# Designing a minibinder for a Burkholderiaceae calcium-binding protein

The target was a calcium-binding protein from Burkholderiaceae, or possibly one domain of it.

Target sequence: MEEQLSLPFKACVRKTMASSPLPAGEQVSVTALAHGDLCRVGIFVWARWGERDVVAPLAQLVPVASNKPTRVVVADWHYWYDQNYAF

Starting binder sequence: SEFAAVLKRLKASMKRMVKALKSGKASNAELFRLKNEGPRLYAQLTSLPASEEEMRRFIKSAFRLARLVRKLDRQIAANQ

Folding the sequences together gives this model.
């Protein structure tokens, strides 16, 4: 049974999104899944951005130098997300 | 709860996806039907109240669903 993000992982912001303050091209450290009502419109994560912690959609982020299971999980989520306009 | 009941249906749908993929004999019509069923059940779950634990299980199911949908699309392409 595999499904796992290995946290933390470094990621690059792939595009701007209205649900996030992160600009494209920034590097962040993803530290945790965000739980609760926010996940109802997609999967969100806590990301360390400089000295700040922000919540951002997982779909906004591309892993950098992470292990294969994390890259696969995030790639699968990008695939799903990119087919659903409602997010 | 209603959330748990719909989540159970999503998990059953994912089991059917696994079975279809393992058989190698599912038609593209069946693969497309499965590909549409999972996202519909997922959408229902996003509108229902859920406990913290139910939400954690939902996130795990969401990752698994994403993987299965990607595999269904690969099989559809391979059947062409």
């Amino acid at each position: 049974m595999e499904e796992q993000l290995s946290l933390p992982f470094k990621a690059c912001v792939r595009k701007t999104m209205a649900s996030s303050p992160l600009p494209a091209g920034e590097q962040v450290s993803v530290t945790a899944l965000a739980h609760g009502d926010l996940c109802r419109v997609g999967i969100f994560v806590w990301a360390r951005w400089g000295e700040r912690d922000v919540v951002a959609p997982l779909a906004q982020l591309v892993p950098v130098a992470s292990n294969k299971p994390t890259r696969v999980v995030v790639a699968d989520w990008h695939y799903w997300y990119d087919q659903n306009y409602a997010f | 709860s209603e959330f748990a009941a719909v989540l159970k249906r999503l998990k059953a749908s994912m089991k059917r996806m696994v079975k279809a993929l393992k058989s190698g004999k599912a038609s593209n019509a069946e693969l497309f039907r499965l590909k549409n069923e999972g996202p519909r059940l997922y959408a229902q779950l996003t509108s229902l109240p859920a406990s913290e634990e139910e939400m954690r299980r939902f996130i795990k199911s969401a990752f698994r669903l994403a993987r299965l949908v990607r595999k269904l699309d690969r099989q559809i392409a391979a059947n062409q």

Every structure and binding effect described here, however believable, was predicted by computation rather than measured.

## The binder's second and third helices

The first variant combined Pro49Gln + Ala62Ile + Arg70Tyr. In the starting binder, Pro49, in a loop, grazed target Arg40. On helix 3, Ala62 lay just within reach of target Ile43 and Trp77, while Arg70 rested against target Tyr79 and formed a salt bridge with target Asp76.

The combination was computed to be unfavorable. Gln49 made no lasting contact, and Tyr70 kept only Tyr79. Ile62 reached target Leu38 and Trp77, but binder Phe63 and Ala66 both lost Trp77. Crowding there or the lost bond to Asp76 could have been responsible.

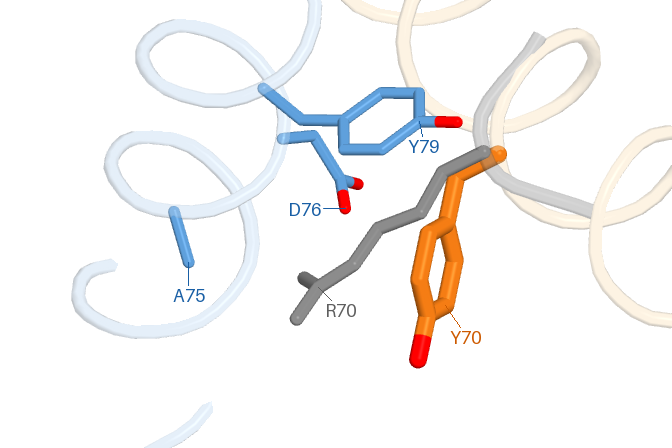
Arg70Tyr beside target Asp76 and Tyr79, with the old side chain in gray, the new one in orange and target residues in blue. Here and below, any dashes link polar atoms that lie close in one sampled model; the text goes by what most predictions agree on, which may be fewer bonds.

Tyr42Lys + Glu52Ile + Lys60Glu also began from the starting design. Tyr42, on helix 2, lay against target Trp77, Trp80 and Phe87. On helix 3, Glu52 brushed target His35, and Lys60 had no regular partner.

This variant, too, was computed to be unfavorable. Ile52 and Glu60 made no stable contacts, and both Lys42 and binder Phe63 lost Trp77, although binder Thr46 gained a backbone hydrogen bond to target Arg40. A charged lysine may have suited the aromatic patch poorly.

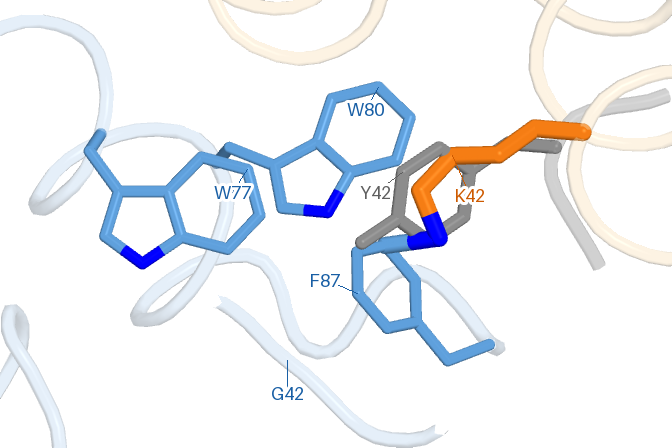
Tyr42Lys with target Trp77, Trp80 and Phe87.

In Thr46Trp + Phe58Trp + Asp73Thr, the helix 2 threonine had leaned on target Arg40. On helix 3, Phe58 had skimmed target Cys39, and Asp73 had been hydrogen-bonded to target Tyr79.

The computed effect was strongly unfavorable, and the binder could not be placed reliably on the target. Two bulky indole rings may have been hard to accommodate, but the replacement of Asp73 could also have contributed.

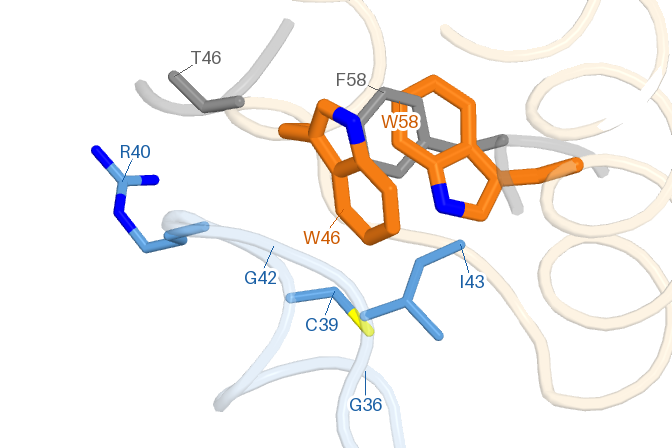
Thr46Trp and Phe58Trp near target Cys39, Arg40 and Ile43.

## Helix 3 along target Asp76 and Tyr79

Asp73Glu, made alone, lengthened the acidic side chain that touched and hydrogen-bonded to target Tyr79.

One extra methylene group was computed to be unfavorable. Glu73 still touched the tyrosine but lost the hydrogen bond, and Thr46's backbone bond to target Arg40, which appeared again, did not compensate. With charge unchanged, the likely issue was reach: aspartate held its carboxylate at a better distance.

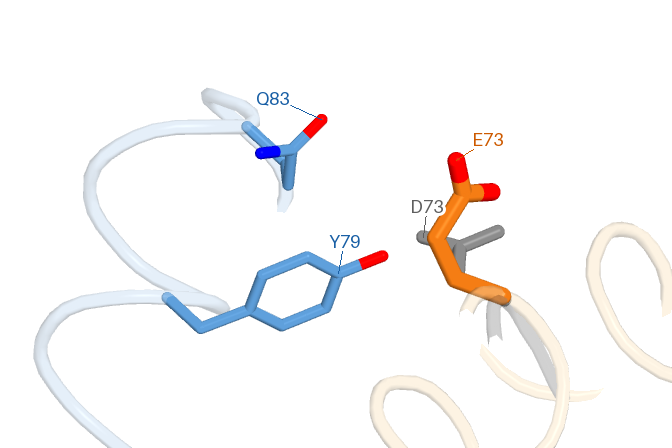
Asp73Glu beside target Tyr79 and Gln83.

Arg67Asn + Arg70Ile replaced two arginines a helical turn apart. Both had contacted target Asp76, Arg70 through its salt bridge, and Arg70 had also touched target Tyr79.

The pair was computed to be strongly unfavorable, leaving no trustworthy model of the complex. Isoleucine cannot offer a side-chain hydrogen bond to Asp76, which was one possible cause, though the two changes were not separated.

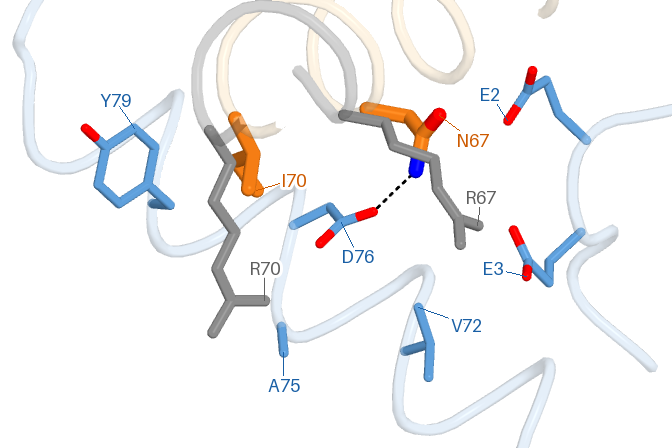
Arg67Asn and Arg70Ile near target Glu3, Asp76 and Tyr79.

Met55Phe + Phe63Asn + Asp73Glu spanned helix 3. Met55 had lightly touched target Gly36 and Cys39, and Asp73 had bonded to target Tyr79. Phe63 had nestled among target Leu5, Ile43, Leu58, Val73 and Trp77.

Here the prediction was strongly unfavorable, with no dependable binding arrangement. Asp73Glu had been a liability on its own, and the larger penalty plausibly came from putting a small polar amide into a hydrophobic pocket. A contribution from Phe55 could not be excluded.

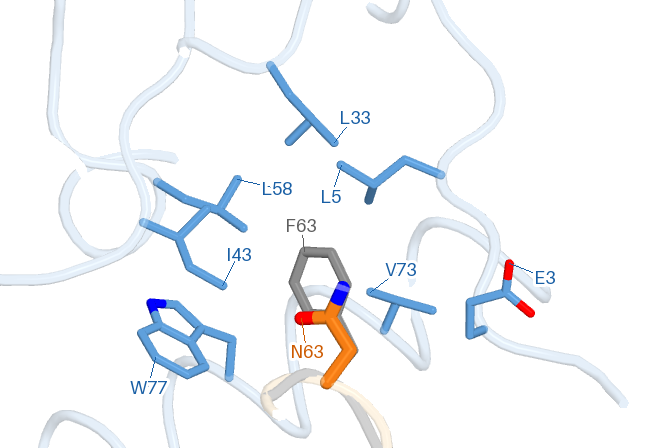
Phe63Asn, overlaid on the earlier design's pose, among target Leu5, Leu33, Ile43, Leu58, Val73 and Trp77.

Arg67Ala reduced a long, charged side chain, which had rested on target Asp76, to a methyl group.

It was computed to be favorable, and the variant became the current lead. Ala67 touched target Glu3 as well as Asp76, and binder Arg64 formed a salt bridge with Glu3. Binder Phe63 gained target Leu33 while losing Trp77. The small, helix-favoring alanine probably let this stretch settle more snugly against the target.

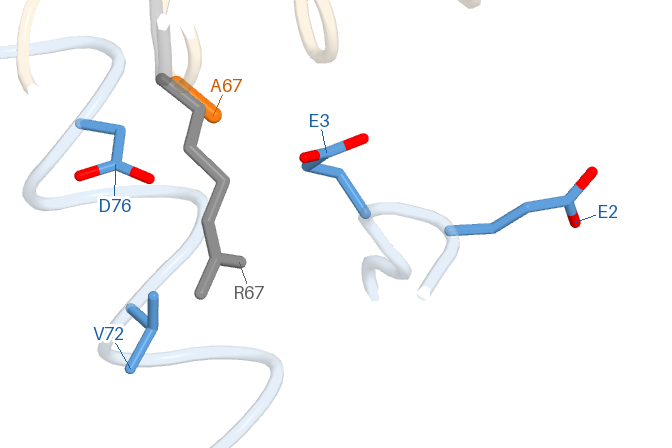
Arg67Ala beside target Glu3 and Asp76.

## The connecting loop and the surface around target Trp80

With Ala67 carried forward, the next variant was Leu48Phe + Arg56Glu + Leu65Tyr. Leu48, in the loop, made a backbone hydrogen bond to target Arg40. On helix 3, Arg56 lay against target His35 and Leu65 against target Trp80.

Against the current lead, the set was computed to be unfavorable. All three positions kept their partners, and binder Tyr42 gained contact with target Phe87, so the contacts did not explain the decline.

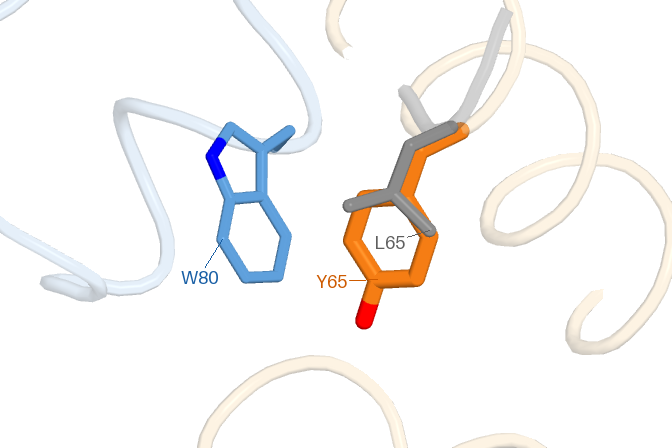
Leu65Tyr beside target Trp80.

Lys35Leu + Ala50Gln altered a helix 2 lysine with no consistent target contact and a loop alanine that only brushed target Arg40.

The calculation gave an unfavorable result. Neither new side chain engaged the target steadily, and so small a difference in contacts left the cause unclear.

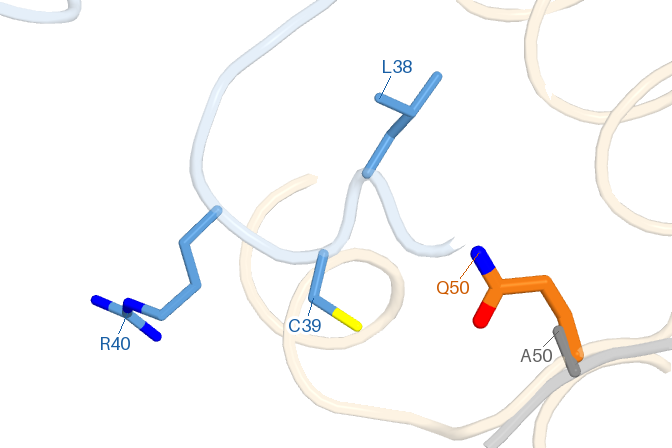
Ala50Gln near target Leu38, Cys39 and Arg40.

Leu65Ile + Arg70His changed the leucine resting on target Trp80 and the arginine that touched target Tyr79 and paired with target Asp76.

Together they were computed to be favorable, and both entered the current lead. Ile65 stayed on Trp80, and binder Ala62 gained contact with target Ile43. His70 remained against Tyr79 and exchanged the salt bridge for a hydrogen bond to Asp76. Neither change could be credited alone, but a full positive charge at position 70 appeared dispensable. Histidine kept a polar link to Asp76 that the earlier tyrosine had not made and isoleucine could not make.

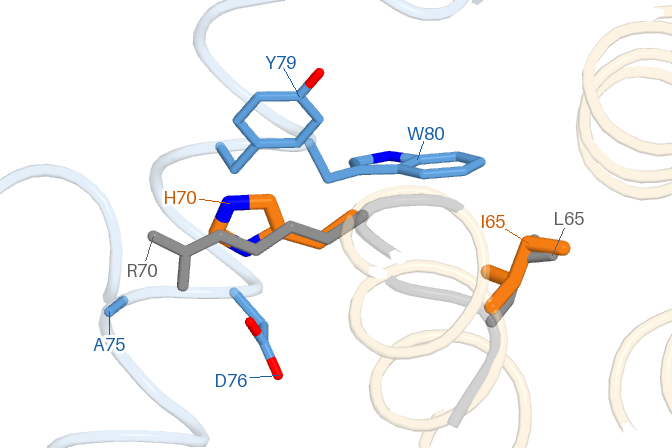
Arg70His and Leu65Ile with target Asp76, Tyr79 and Trp80.

## Contacts near target Arg40 and Glu3

Met55Thr shortened a side chain near the start of helix 3 that, in the current lead, lay against target Cys39 and Arg40.

The change was computed to be about neutral and was not kept. Thr55 only skimmed target Gly36 and Arg40, while binder Phe58 came to rest on Arg40, perhaps making up for the lost packing.

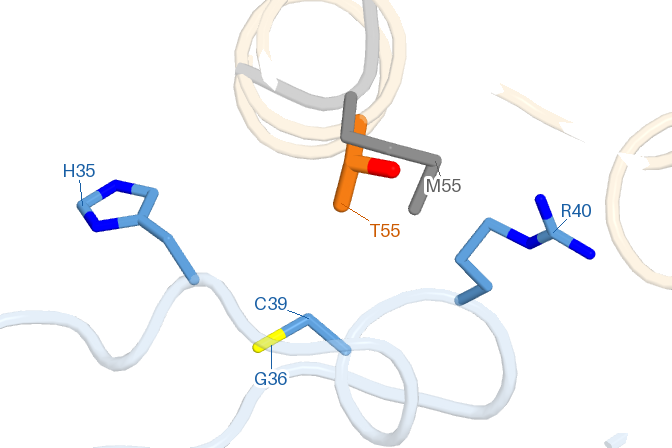
Met55Thr near target Gly36, Cys39 and Arg40.

Ala67Arg restored the original residue where alanine now touched target Glu3 and Asp76.

The reversion was computed to be unfavorable, even though Arg67 kept both contacts and added a salt bridge to Glu3. An exposed ion pair often yields little once water is displaced and a flexible side chain is restrained, which may explain why alanine fared better in both comparisons.

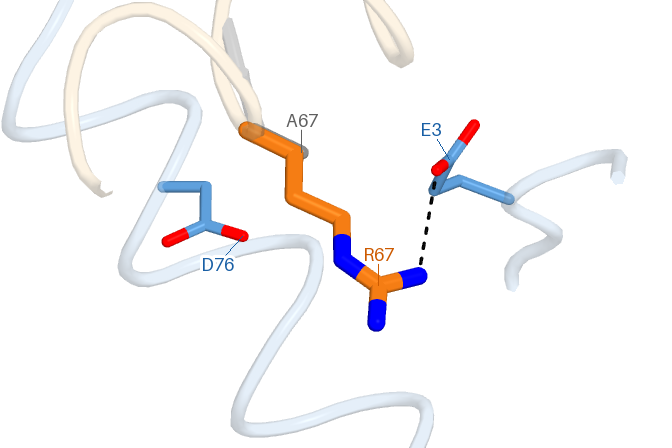
Ala67Arg with target Glu3 and Asp76.

In Arg56Thr + Ala62Ile, the arginine had by now formed a hydrogen bond to target His35, and the alanine had been tucked against target Ile43 and Trp77.

This pairing came out as unfavorable in the computation. Thr56 lost His35, Ile62 found no new partner, and binder Val69 lost contact with target Tyr85. Either the missing hydrogen bond or added bulk in a spot alanine already filled could have accounted for it.

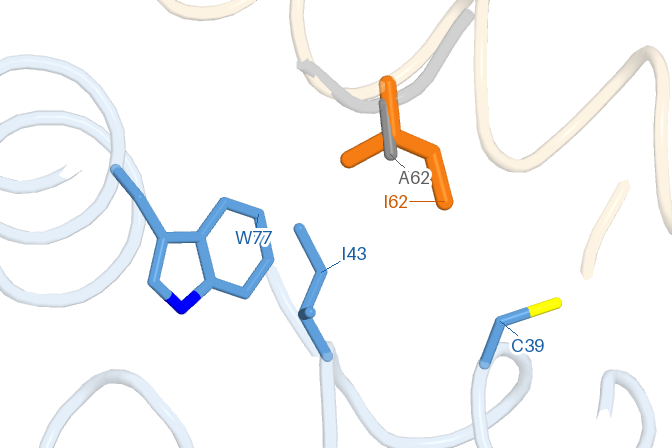
Ala62Ile beside target Cys39, Ile43 and Trp77.

Leu48Met changed the loop residue whose backbone was hydrogen-bonded to target Arg40.

Its computed effect was essentially neutral, and leucine stayed. The bond persisted, and binder Phe63 picked up target Leu5. Because the bond used the main chain, a side chain of similar size and character could presumably serve equally well.

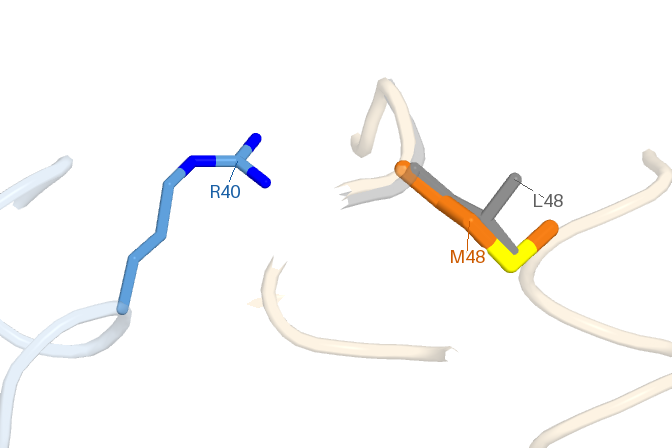
Leu48Met beside target Arg40.

Ala67Asp put a carboxylate in place of the methyl group that touched target Glu3 and Asp76.

This single change was computed to be strongly unfavorable. Asp67 sat close to the like charge of Asp76, and binder Arg64 lost contact with Glu3, although Phe63 again reached target Leu5. Repulsion from the acidic patch was the probable cause. Among the residues compared directly at position 67, alanine led, the bulky cation trailed it, and the anion trailed it by far more.

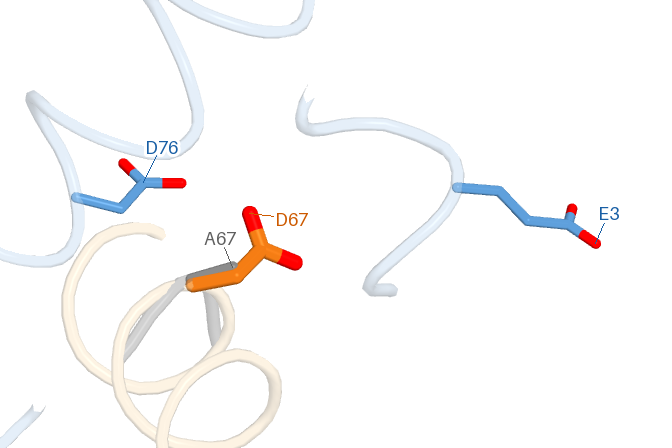
Ala67Asp with target Glu3 and Asp76.

## Helix 2 and the target's C-terminal residues

Pro39Ile + Ala43Arg + Ser47Lys ran along one face of helix 2. Pro39 had rested on target Trp80 and Tyr85, while Ala43 had only grazed target Ala86, and Ser47 target Arg40.

The three were computed to be favorable and passed into the current lead. Ile39 kept proline's partners, and Lys47 remained peripheral. Arg43 lay against target Phe87 and hydrogen-bonded to the backbone of target Asn84, Tyr85 and Phe87. Binder Lys35 and Asp73 both gained hydrogen bonds to Tyr85, and Tyr42 met Ala86, although Ala62 lost target Ile43. Arginine's several donors suit exposed backbone carbonyls, and removing proline may have steadied the helix, but neither effect was isolated.

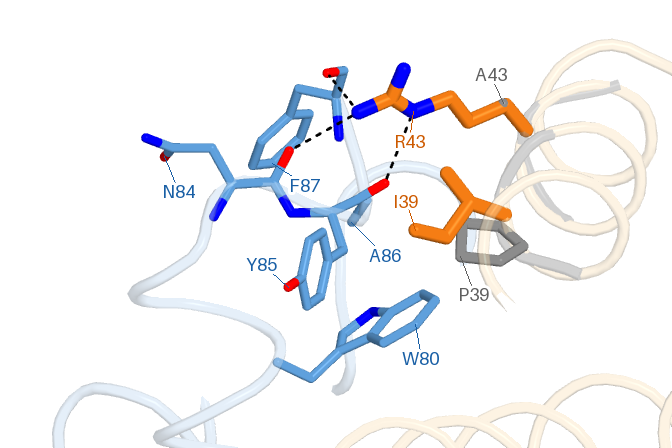
Ala43Arg and Pro39Ile with target Trp80, Asn84, Tyr85, Ala86 and Phe87.

Lys35Phe + Leu48Phe replaced the lysine that now touched and hydrogen-bonded to target Tyr85, along with the loop leucine bonded through its backbone to target Arg40.

The outcome was computed to be strongly unfavorable. Phe48 kept the backbone bond, and binder Ile59 gained target His35. Phe35 still touched Tyr85 but could not hydrogen-bond to it, and binder Asp73 lost its bond to that tyrosine too. This loss was a plausible cause, although Phe48 had also appeared in an earlier unfavorable variant.

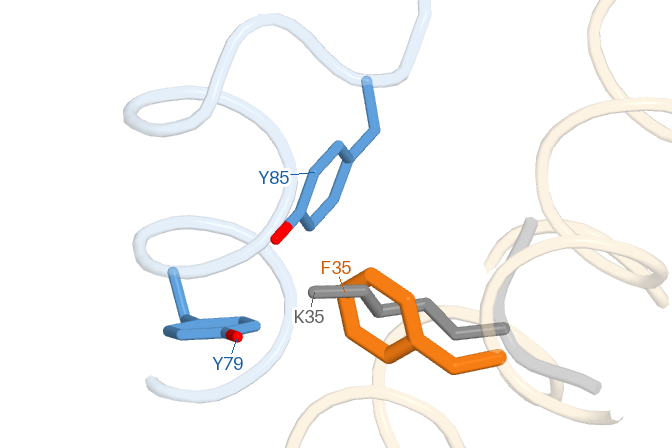
Lys35Phe near target Tyr79 and Tyr85.

Thr46Arg + Ala62Val + Ala67Gly involved both helices. Thr46 had made a backbone hydrogen bond to target Arg40, Ala62 had touched target Trp77, and Ala67 had touched target Glu3 and Asp76.

The prediction was unfavorable despite several added contacts. Arg46 kept its backbone bond, reached target Phe87 and, like binder Tyr42, bonded to the backbone of target Ala86. Val62 added target Ile43, but binder Ala66 lost Trp77, and Gly67 scarcely reached Asp76. Glycine and branched valine both favor helices less than alanine does, which may have outweighed the gains.

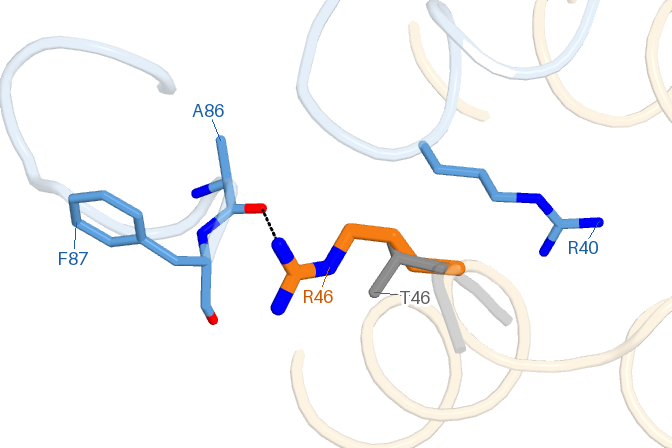
Thr46Arg with target Arg40, Ala86 and Phe87.

Tyr42Leu + Lys47Val exchanged the tyrosine lying on target Trp80 and Ala86 and the lysine that brushed target Arg40.

The pair was computed to be roughly neutral and was not adopted. Val47 stayed marginal. Leu42 rested on Trp80 and target Phe87, which binder Thr46 and Phe58 also reached. Arg43 traded its bonds to the backbone of target Asn84 and Phe87 for one to Ala86, and binder Ala62 lost target Trp77. Gains and losses apparently balanced, suggesting that hydrophobic character at position 42 mattered more than an aromatic ring.

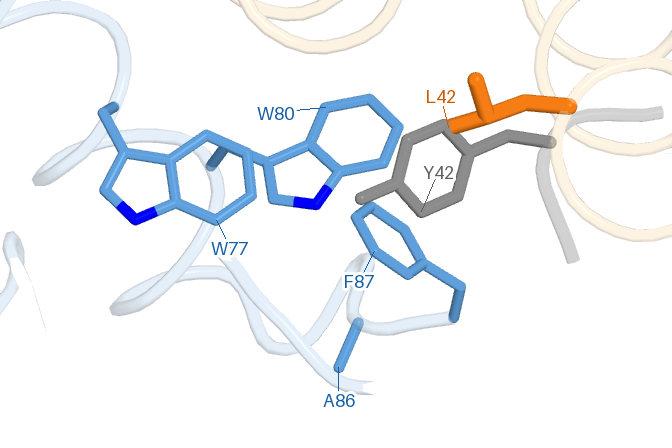
Tyr42Leu among target Trp77, Trp80, Ala86 and Phe87.

## The whole interface

The best design carried Pro39Ile + Ala43Arg + Ser47Lys + Leu65Ile + Arg67Ala + Arg70His. It was computed to be far more favorable than the starting binder, and its interface was modelled with confidence.

Final binder sequence: SEFAAVLKRLKASMKRMVKALKSGKASNAELFRLKNEGIRLYRQLTKLPASEEEMRRFIKSAFRIAALVHKLDRQIAANQ

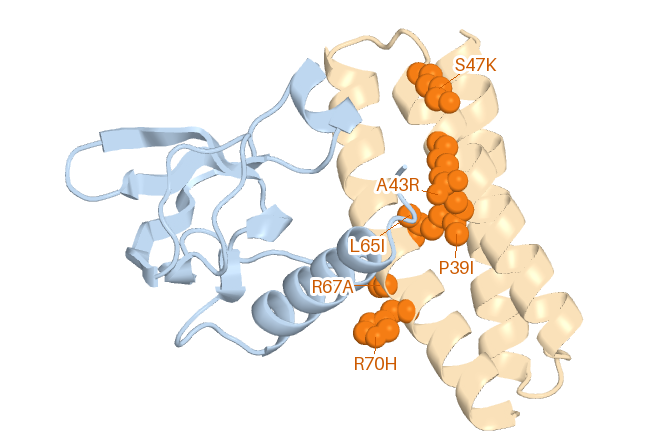
The final complex, with the target in pale blue, the binder in pale orange and side chains that differ from the start as orange spheres.

The predictions favored a hydrophobic center. Binder Phe63 occupied a pocket of target Leu33, Ile43, Leu58 and Val73, while binder positions 39, 42, 65, 66 and 69 covered target Trp80. Alanines at 62 and 66 fitted against target Trp77, and every variant that enlarged position 62 fared worse, though always alongside other changes.

Around that center, the predictions favored polar groups of suitable reach: histidine at 70 for target Asp76, aspartate rather than glutamate at 73 for target Tyr79 and Tyr85, lysine at 35 for Tyr85, and arginine at 43 for the target's C-terminal backbone. Binder positions 46 and 48 held target Arg40 through their backbones, and Arg56 met target His35.

The clearest preference was for alanine at 67, where arginine was disfavored and aspartate, beside target Asp76, much more so. Less certainly, the predictions argued against a small polar residue at 63, a charge at 42, added aromatic bulk around the loop, and nonpolar replacements for the partners of target Asp76 and Tyr85.